# Side-chain replacements in a minibinder for a Pseudomonas Fido domain-containing protein

The target is a Fido domain-containing protein from Pseudomonas.

Target sequence: MPARCKGLLYLSCEDLILINERLIKMKTPGEICGVLSQASLETAQQSIGLHRYFAQTEDVITLASVLFESLARNHPFHNANKRTAVVATSIFMLMNGYELTAPGDDLVEIAVAVVTHVVDRETLEDFLYHWHRPIDELEALGNDSLRRLIDRTMIG

Starting binder sequence: SEEELYERLSRYLSPEQVEALRELVRRAMEGEGGYALFDLIFILIVAIDNGEPEELIAILEELVRRVIRHLIRRWRRRRRRR

Computed backbone of the complex, before any changes:
């Protein structure tokens, strides 16, 4: 939506749709692909900007937790909502200067916990804060960082 | 140089495919679409999964690395004050 918010880069609804589609085609091509609820998708995408405005924050990790929770819980797609939430959150953080370094098993676990309401957004935010790393460190240019990025995208 | 990477890609990809990759890299570097960065990474993952030639995979890795390097320079400028 508003890709013009200064200082922060956002994923549009089109970005989210294409991420979901690619993940399904790569990993689970037999699943029904597509938007289940356009309104839920628009709400999830808009939730970042709304939270930034009302909470008066530009904290990337806080906003990432809003995106993650919204995608996982609003269920805008027929399938792969949790996986899309993980990958979209990773891309959102990366676009805004941070690498999400959490192991794949931990990401799956937290995504399930968010969907089932075992974990609230504050706890999810703490998880993302624990596992974030600024991408401007020299090691981010190495093969290890690239490998982690690839593995995260593959496993979600 | 980046142009050398695209010349090497021509050995494996059609001109249309090379131009599509060039546009993805441009969009990813400009920050004008999270899909472009994701799609570039996705293309690399698919190439690795398919067992494509090592040179093709290496070129794709270098393109991803160049985008990441660009993002790092952008964030360093923002952190310093402008």
């Amino acid at each position: 939506m508003p890709a013009r918010c200064k200082g922060l880069l956002y994923l549009s609804c089109e970005d989210l749709i294409l991420i979901n589609e690619r993940l399904i085609k790569m990993k689970t091509p037999g699943e029904i692909c597509g938007v289940l609820s356009q309104a839920s998708l628009e709400t999830a995408q808009q939730s970042i900007g709304l939270h930034r405005y009302f909470a008066q924050t530009e904290d990337v990790i806080t906003l990432a937790s809003v995106l993650f929770e919204s995608l996982a819980r609003n269920h805008p797609f027929h399938n792969a909502n949790k996986r899309t939430a993980v990958v979209a959150t990773s891309i959102f953080m990366l676009m805004n200067g941070y690498e999400l370094t959490a192991p794949g098993d931990d990401l799956v676990e937290i995504a399930v916990a968010v969907v089932t309401h075992v974990v609230d957004r504050e706890t999810l935010e703490d998880f993302l804060y624990h596992w974030h790393r600024p991408i401007d460190e020299l090691e981010a240019l190495g093969n290890d960082s690239l490998r982690r990025l690839i593995d995260r995208t593959m496993i979600g | 140089s980046e142009e050398e990477l695209y010349e090497r890609l021509s050995r494996y990809l059609s001109p249309e495919q090379v131009e599509a990759l060039r546009e993805l890299v441009r969009r990813a570097m400009e920050g004008e679409g999270g899909y472009a960065l994701f799609d570039l990474i996705f293309i690399l993952i698919v190439a690795i999964d398919n067992g494509e030639p090592e040179e093709l995979i290496a070129i794709l890795e270098e393109l991803v690395r160049r985008v990441i390097r660009h993002l790092i320079r952008r964030w360093r400028r923002r952190r310093r004050r402008r």

All structures and binding outcomes here are computed predictions, and none has been measured.

## D39S

The predicted result of D39S is a setback. On binder helix 3, Asp39 forms a salt bridge with target Arg22. Serine is shorter and uncharged, so losing that pairing is a plausible cause, although the mutant cannot be placed reliably on the target.

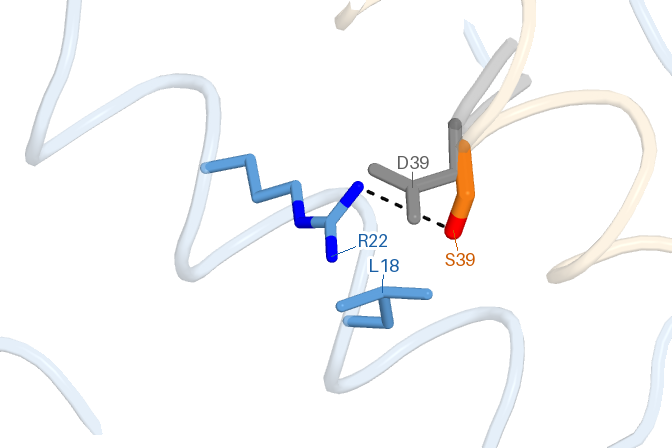
D39S near target Leu18 and Arg22, with the old side chain gray, the new one orange and target residues blue. Here and below, any dashes link polar atoms that lie close in one sampled model; the description keeps to bonds found in a majority of the models.

## I68W and I72E

Put simply, I68W with I72E is predicted to make the binder stick far less tightly. On helix 4, Ile68 grazes target Leu149, and Ile72 rests against target Ile135 and Asp136. The mutant's placement is uncertain, but tryptophan may be too bulky, and glutamate may repel Asp136.

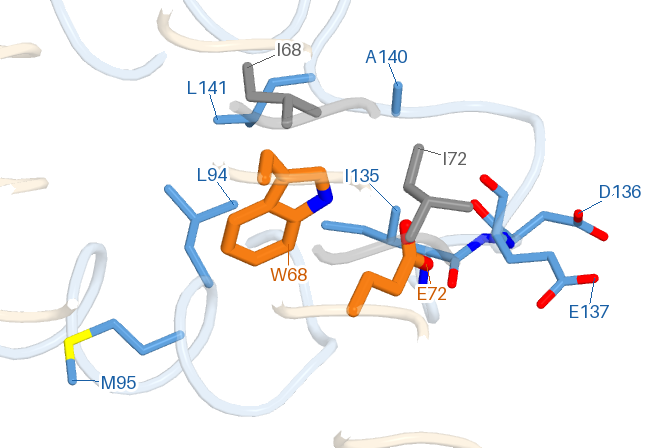
I68W and I72E with target Leu94, Ile135, Asp136 and Leu141.

## G31N, L37R and E61D

If G31N, L37R and E61D were made, binding would be expected to suffer. The binder's loop residue Gly31 skims target Leu9, Leu37 brushes target Leu94 and Met95, and Glu61 leans on target Leu146. No dependable arrangement emerges for the mutant. Arginine's charge beside nonpolar residues is one possible cost.

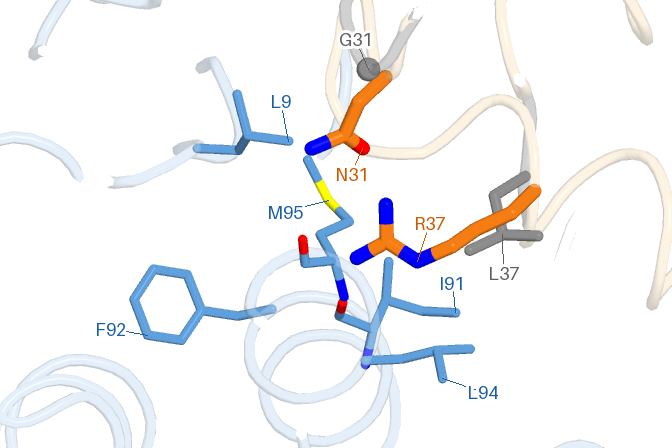
L37R and G31N, overlaid on the earlier pose, near target Leu9, Leu94 and Met95.

## Y35N, D39A and R76F

Think of Y35N, D39A and R76F as a large downgrade to predicted binding. Binder Tyr35 lies against target Asp15 and Leu18, hydrogen-bonding to Asp15 through its backbone, while binder Arg76 meets target Asp136. The new contacts are unresolved, but removing both the tyrosine ring and the charge at 39 could undermine helix 3's hold.

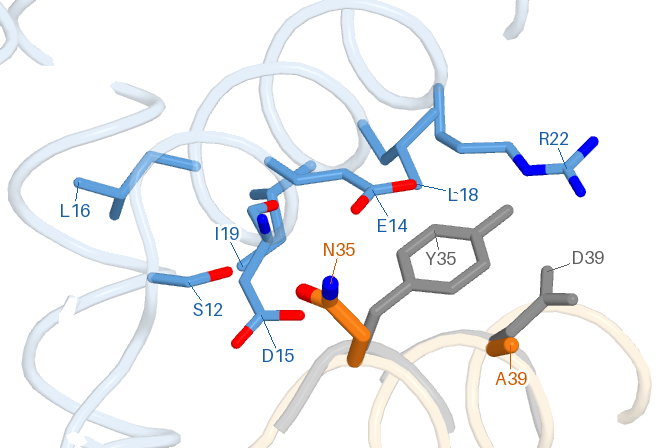
Y35N and D39A, overlaid on the earlier pose, near target Asp15, Leu18 and Arg22.

## L71W

Modelling places L71W below the best design so far. Leu71, on binder helix 4, has no consistent contact with the target, and the mutant has no clear binding position. The contacts do not explain this loss.

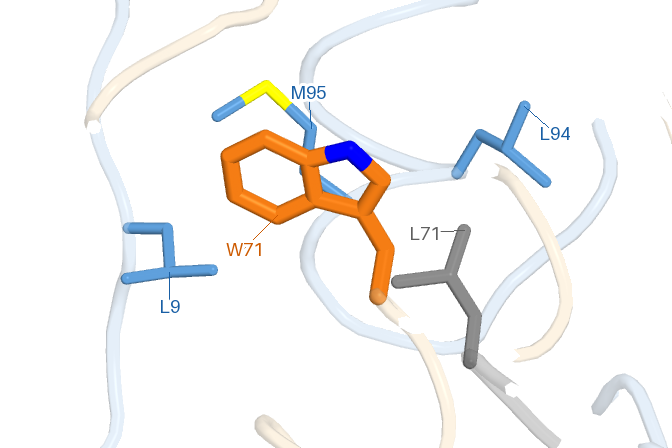
L71W with target Leu9, Leu94 and Met95.

## I41V

With I41V, the result is a looser predicted binder than the best design so far. Ile41 on helix 3 sits against target Leu149. Valine is one carbon smaller and may fill this nonpolar spot less well, though the mutant's geometry is too uncertain to tell.

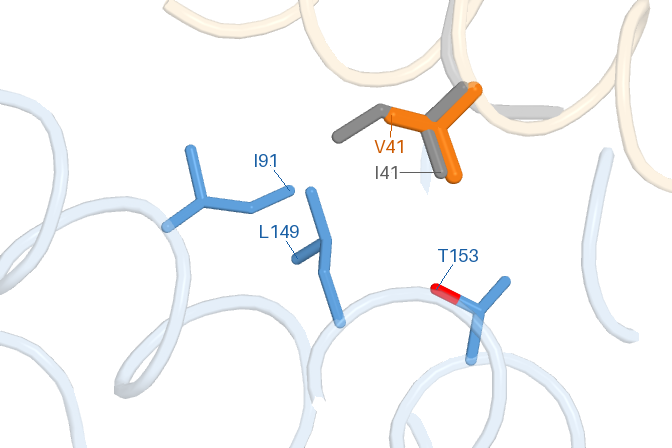
I41V with target Ile91, Leu149 and Thr153.

## R65L and R69V

For R65L with R69V, the prediction is a setback. On binder helix 4, Arg65 hydrogen-bonds to target Asn143, and Arg69 lies along target Leu141. Both replacements remove charge and reach, but without a trustworthy model of the complex the cause stays open.

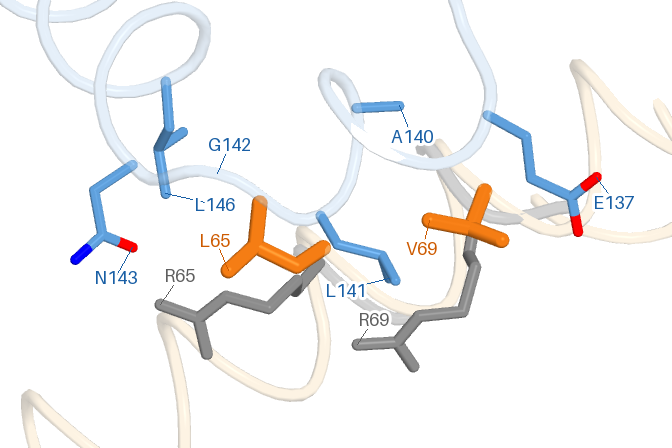
R65L and R69V near target Leu141, Asn143 and Leu146.

## I45A and W75R

In short, I45A with W75R makes the binder stick far more tightly in the prediction. On helix 3, Ala45 keeps isoleucine's contacts with target Ile150 and Met154 but gives up Thr153. On helix 4, Trp75 rests on target Asn96 and Gly97, whereas Arg75 touches Asn96 and hydrogen-bonds to its backbone. Other gains include binder Ile48 reaching target Ile150.

Alanine may let the helix settle closer, and arginine is a good donor for a backbone carbonyl, but their contributions cannot be separated. Both are carried forward.

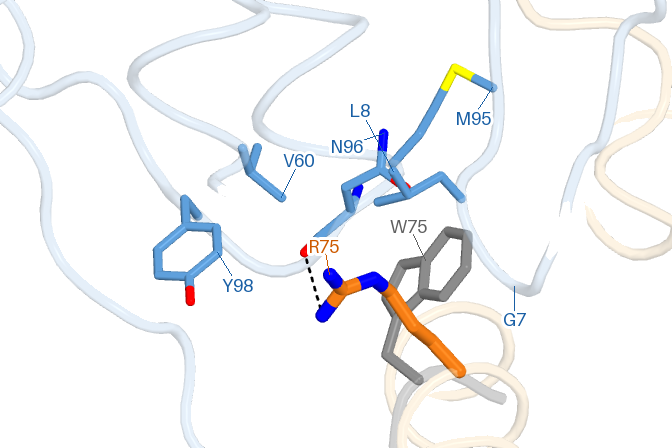
W75R near target Gly7 and Asn96, with the old binder overlaid on the new pose.

## G31V, I68V and R69N

Making G31V, I68V and R69N is expected to compromise binding. Val31 loses glycine's faint contacts, Val68 still meets target Leu94 and Leu141, and Asn69 touches target Ala140 in place of arginine's hydrogen bond to the target's Glu137 backbone. That loss may matter, as may a vanished hydrogen bond between binder Tyr35 and target Arg22.

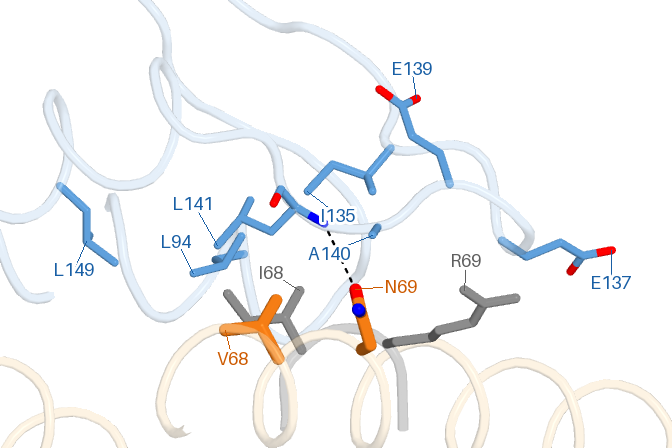
I68V and R69N with target Leu94, Glu137, Ala140 and Leu141.

## A45H and R69L

Regard A45H with R69L as a downgrade to modelled binding. His45 still meets target Ile150 and Met154, but binder Ile48 loses Ile150, suggesting that the larger ring holds the helix away. Leu69 only brushes target Glu137, without arginine's hydrogen bond. Either replacement could be responsible.

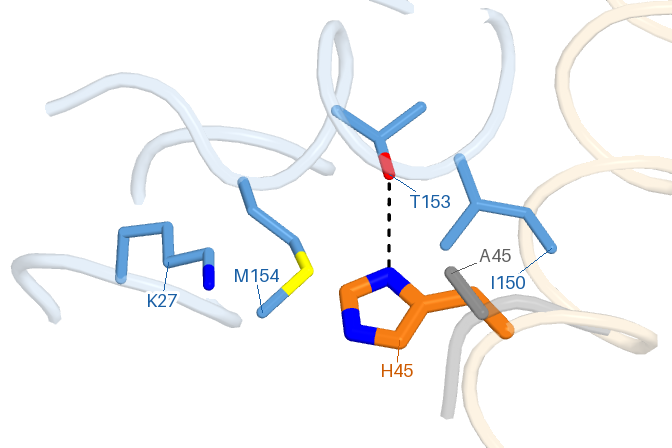
A45H with target Lys27, Ile150, Thr153 and Met154.

## Y35E, V64M and R65V

The calculation puts Y35E, V64M and R65V far below the best design so far. Glu35 keeps the backbone hydrogen bond to target Asp15 but loses tyrosine's contact with target Ile19 and its hydrogen bond to Arg22. Its charge may also repel Asp15. Met64 retains target Leu146, while Val65 forfeits hydrogen bonds to target Leu141 and Asn143. No single replacement can be blamed.

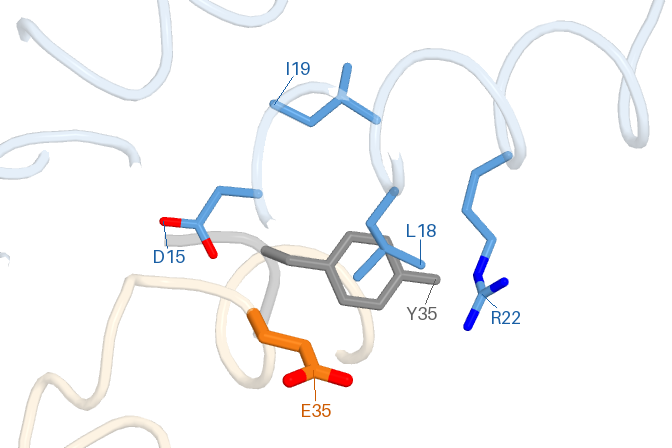
Y35E with target Asp15, Leu18, Ile19 and Arg22.

## F38I

The next mutant, F38I, is a tighter predicted binder than the best design so far. Phe38 on helix 3 reaches target Ile19, Arg22, Leu23, Val87, Ile91 and Thr153, whereas Ile38 sits against Asp15, Leu18 and Ile19. The binder shifts, bringing its Leu37, Ile41 and Phe42 onto target Met95, Ile91 and Leu23, respectively. A smaller side chain apparently lets its neighbours fit better, even as binder Tyr35 loses contacts. F38I is kept.

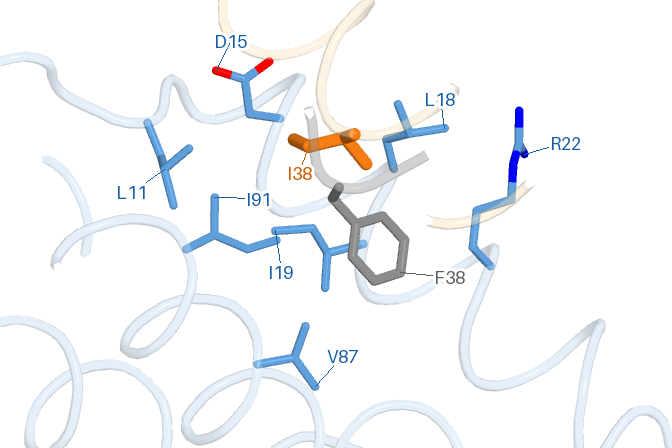
F38I with target Asp15, Leu18, Ile19, Val87 and Ile91.

## F42Y

The computed verdict on F42Y is a setback. Phe42 on helix 3 nestles against target Arg22, Leu23 and Thr153. Tyr42 keeps Arg22 but trades the others for Met26, which binder Val46 no longer touches. The added hydroxyl probably suits this largely nonpolar site poorly.

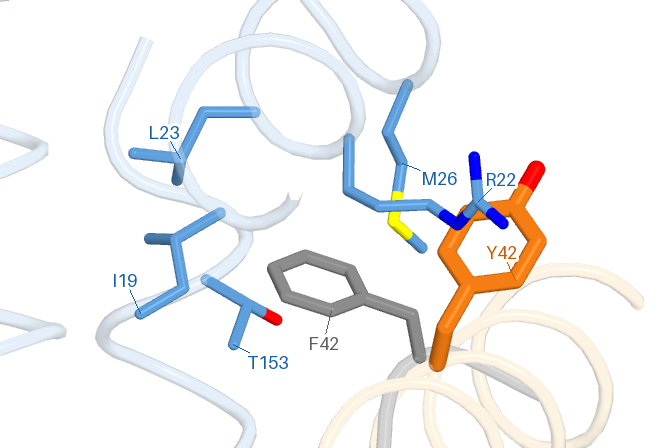
F42Y with target Arg22, Leu23, Met26 and Thr153.

## R65G

Put simply, R65G is predicted to leave the binder sticking about as before. Arg65 contacts target Leu141 and hydrogen-bonds to Asn143, while glycine merely grazes target Leu141 and Leu146. That hydrogen bond seems to add little, perhaps because water competes for it. The replacement is not adopted.

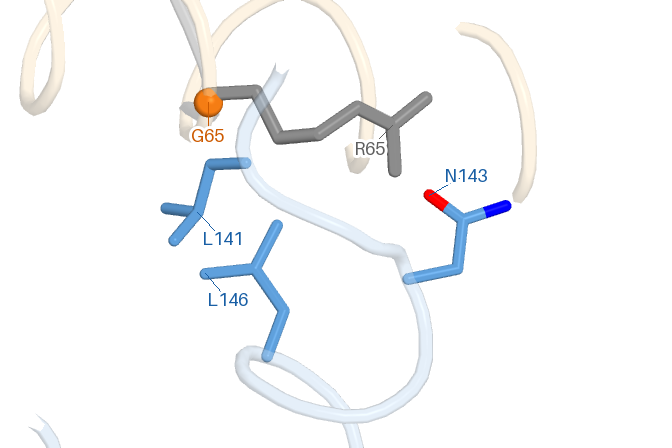
R65G with target Leu141, Asn143 and Leu146.

## F42Y and I68L

If F42Y and I68L were made together, weaker binding would be expected. Tyr42 again exchanges target Leu23 for Met26, this time retaining Thr153. Leu68 keeps target Leu141 but loses Leu94, and binder Arg75 lets go of target Gly7. Changing the branching at 68 does not rescue the tyrosine.

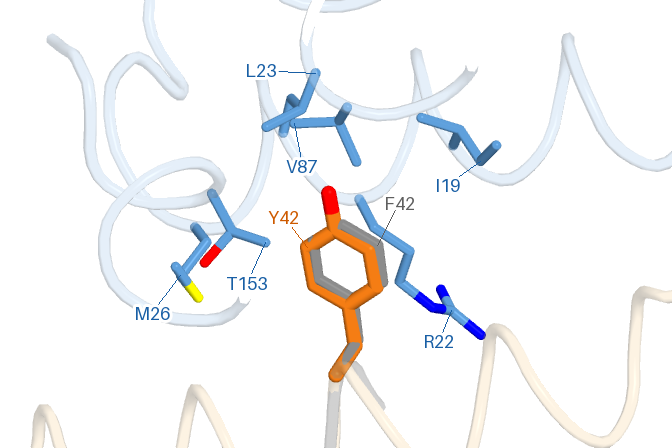
F42Y with target Arg22, Leu23, Met26, Val87 and Thr153.

## F42Y and R76E

Think of F42Y with R76E as a downgrade to predicted binding. Tyr42 once more misses target Leu23. Glu76 lacks arginine's hydrogen bond to the backbone of target Ile135 and puts a negative charge against target Glu137. Since F42Y is unfavorable alone, the cost of R76E is unclear.

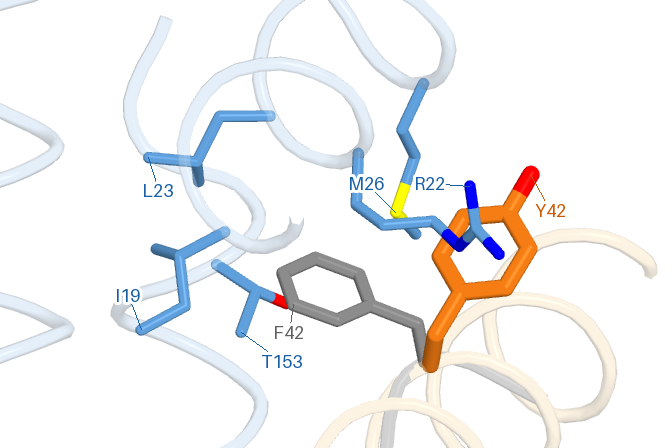
F42Y with target Ile19, Arg22, Leu23 and Met26.

## I38V, D39E and R65I

Modelling ranks I38V, D39E and R65I above the best design so far. Val38 holds target Leu18 and Ile19 while releasing Asp15. The longer Glu39 preserves the salt bridge to target Arg22 and also reaches Leu18. Ile65 rests against target Asn143 and Leu146 without arginine's hydrogen bond. Added nonpolar contact with the charge pair intact may explain the gain, and all three are carried forward.

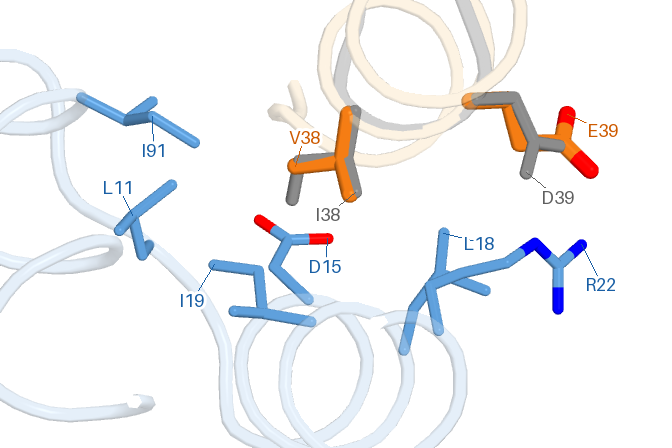
I38V and D39E with target Asp15, Leu18, Ile19 and Arg22.

## V38I, I65G and I72L

With V38I, I65G and I72L, the mutant is predicted to bind about as tightly as the best design so far. Ile38 adds target Asp15 and Ile91, Gly65 makes only glancing contacts, and Leu72 keeps target Ile135 but loses Gly97. Binder Gly34 and Arg75 also lose hydrogen bonds. Gains and losses may cancel, and these replacements are not kept.

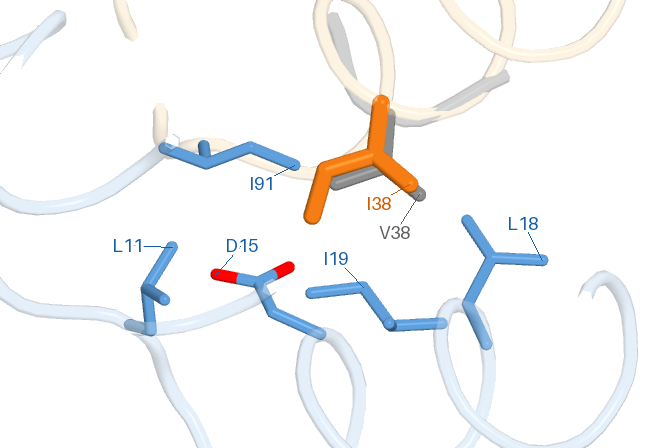
V38I with target Asp15, Leu18, Ile19 and Ile91.

## The best design and what the target wants

The best design overall carries F38V, D39E, I45A, R65I and W75R. It is predicted to bind far better than the start, with a confidently modelled interface.

Final sequence: SEEELYERLSRYLSPEQVEALRELVRRAMEGEGGYALVELIFILAVAIDNGEPEELIAILEELVIRVIRHLIRRRRRRRRRR

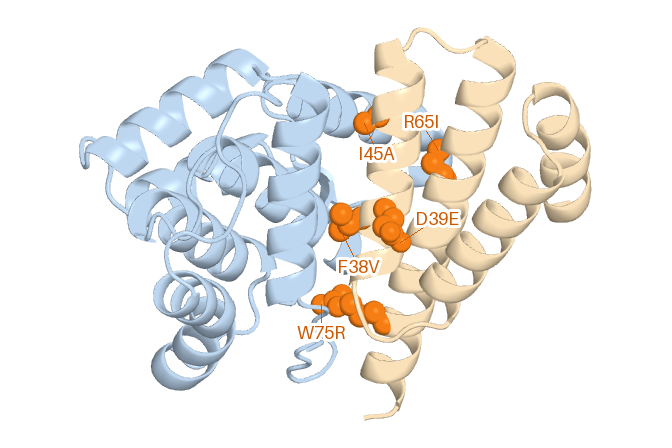
The final complex, with the target pale blue, the binder pale orange and side chains that differ from the start as orange spheres.

The predictions favor a mostly nonpolar face on binder helix 3. This means tyrosine at 35 and valine or isoleucine at 38 against target Leu18, isoleucine at 41 against target Ile91 and Leu149, and phenylalanine at 42 against target Leu23. Beside them, an acidic residue at 39 pairs with target Arg22.

Small alanine at 45 and arginine at 75, which bonds to the target backbone at Gly7 and Asn96, are favored as a pair. On helix 4, aliphatic side chains at 68 and 72 cover target Leu94 and Ile135, while position 65 tolerates even glycine.

The predictions argue against serine at 39, valine at 41, tyrosine at 42, tryptophan at 71 and a return to phenylalanine at 38. Less certainly, because the evidence comes from combined replacements, they discourage removing the ring at 35, replacing arginine at 69, adding bulk at 45 or 68, and placing acidic side chains beside the target's own.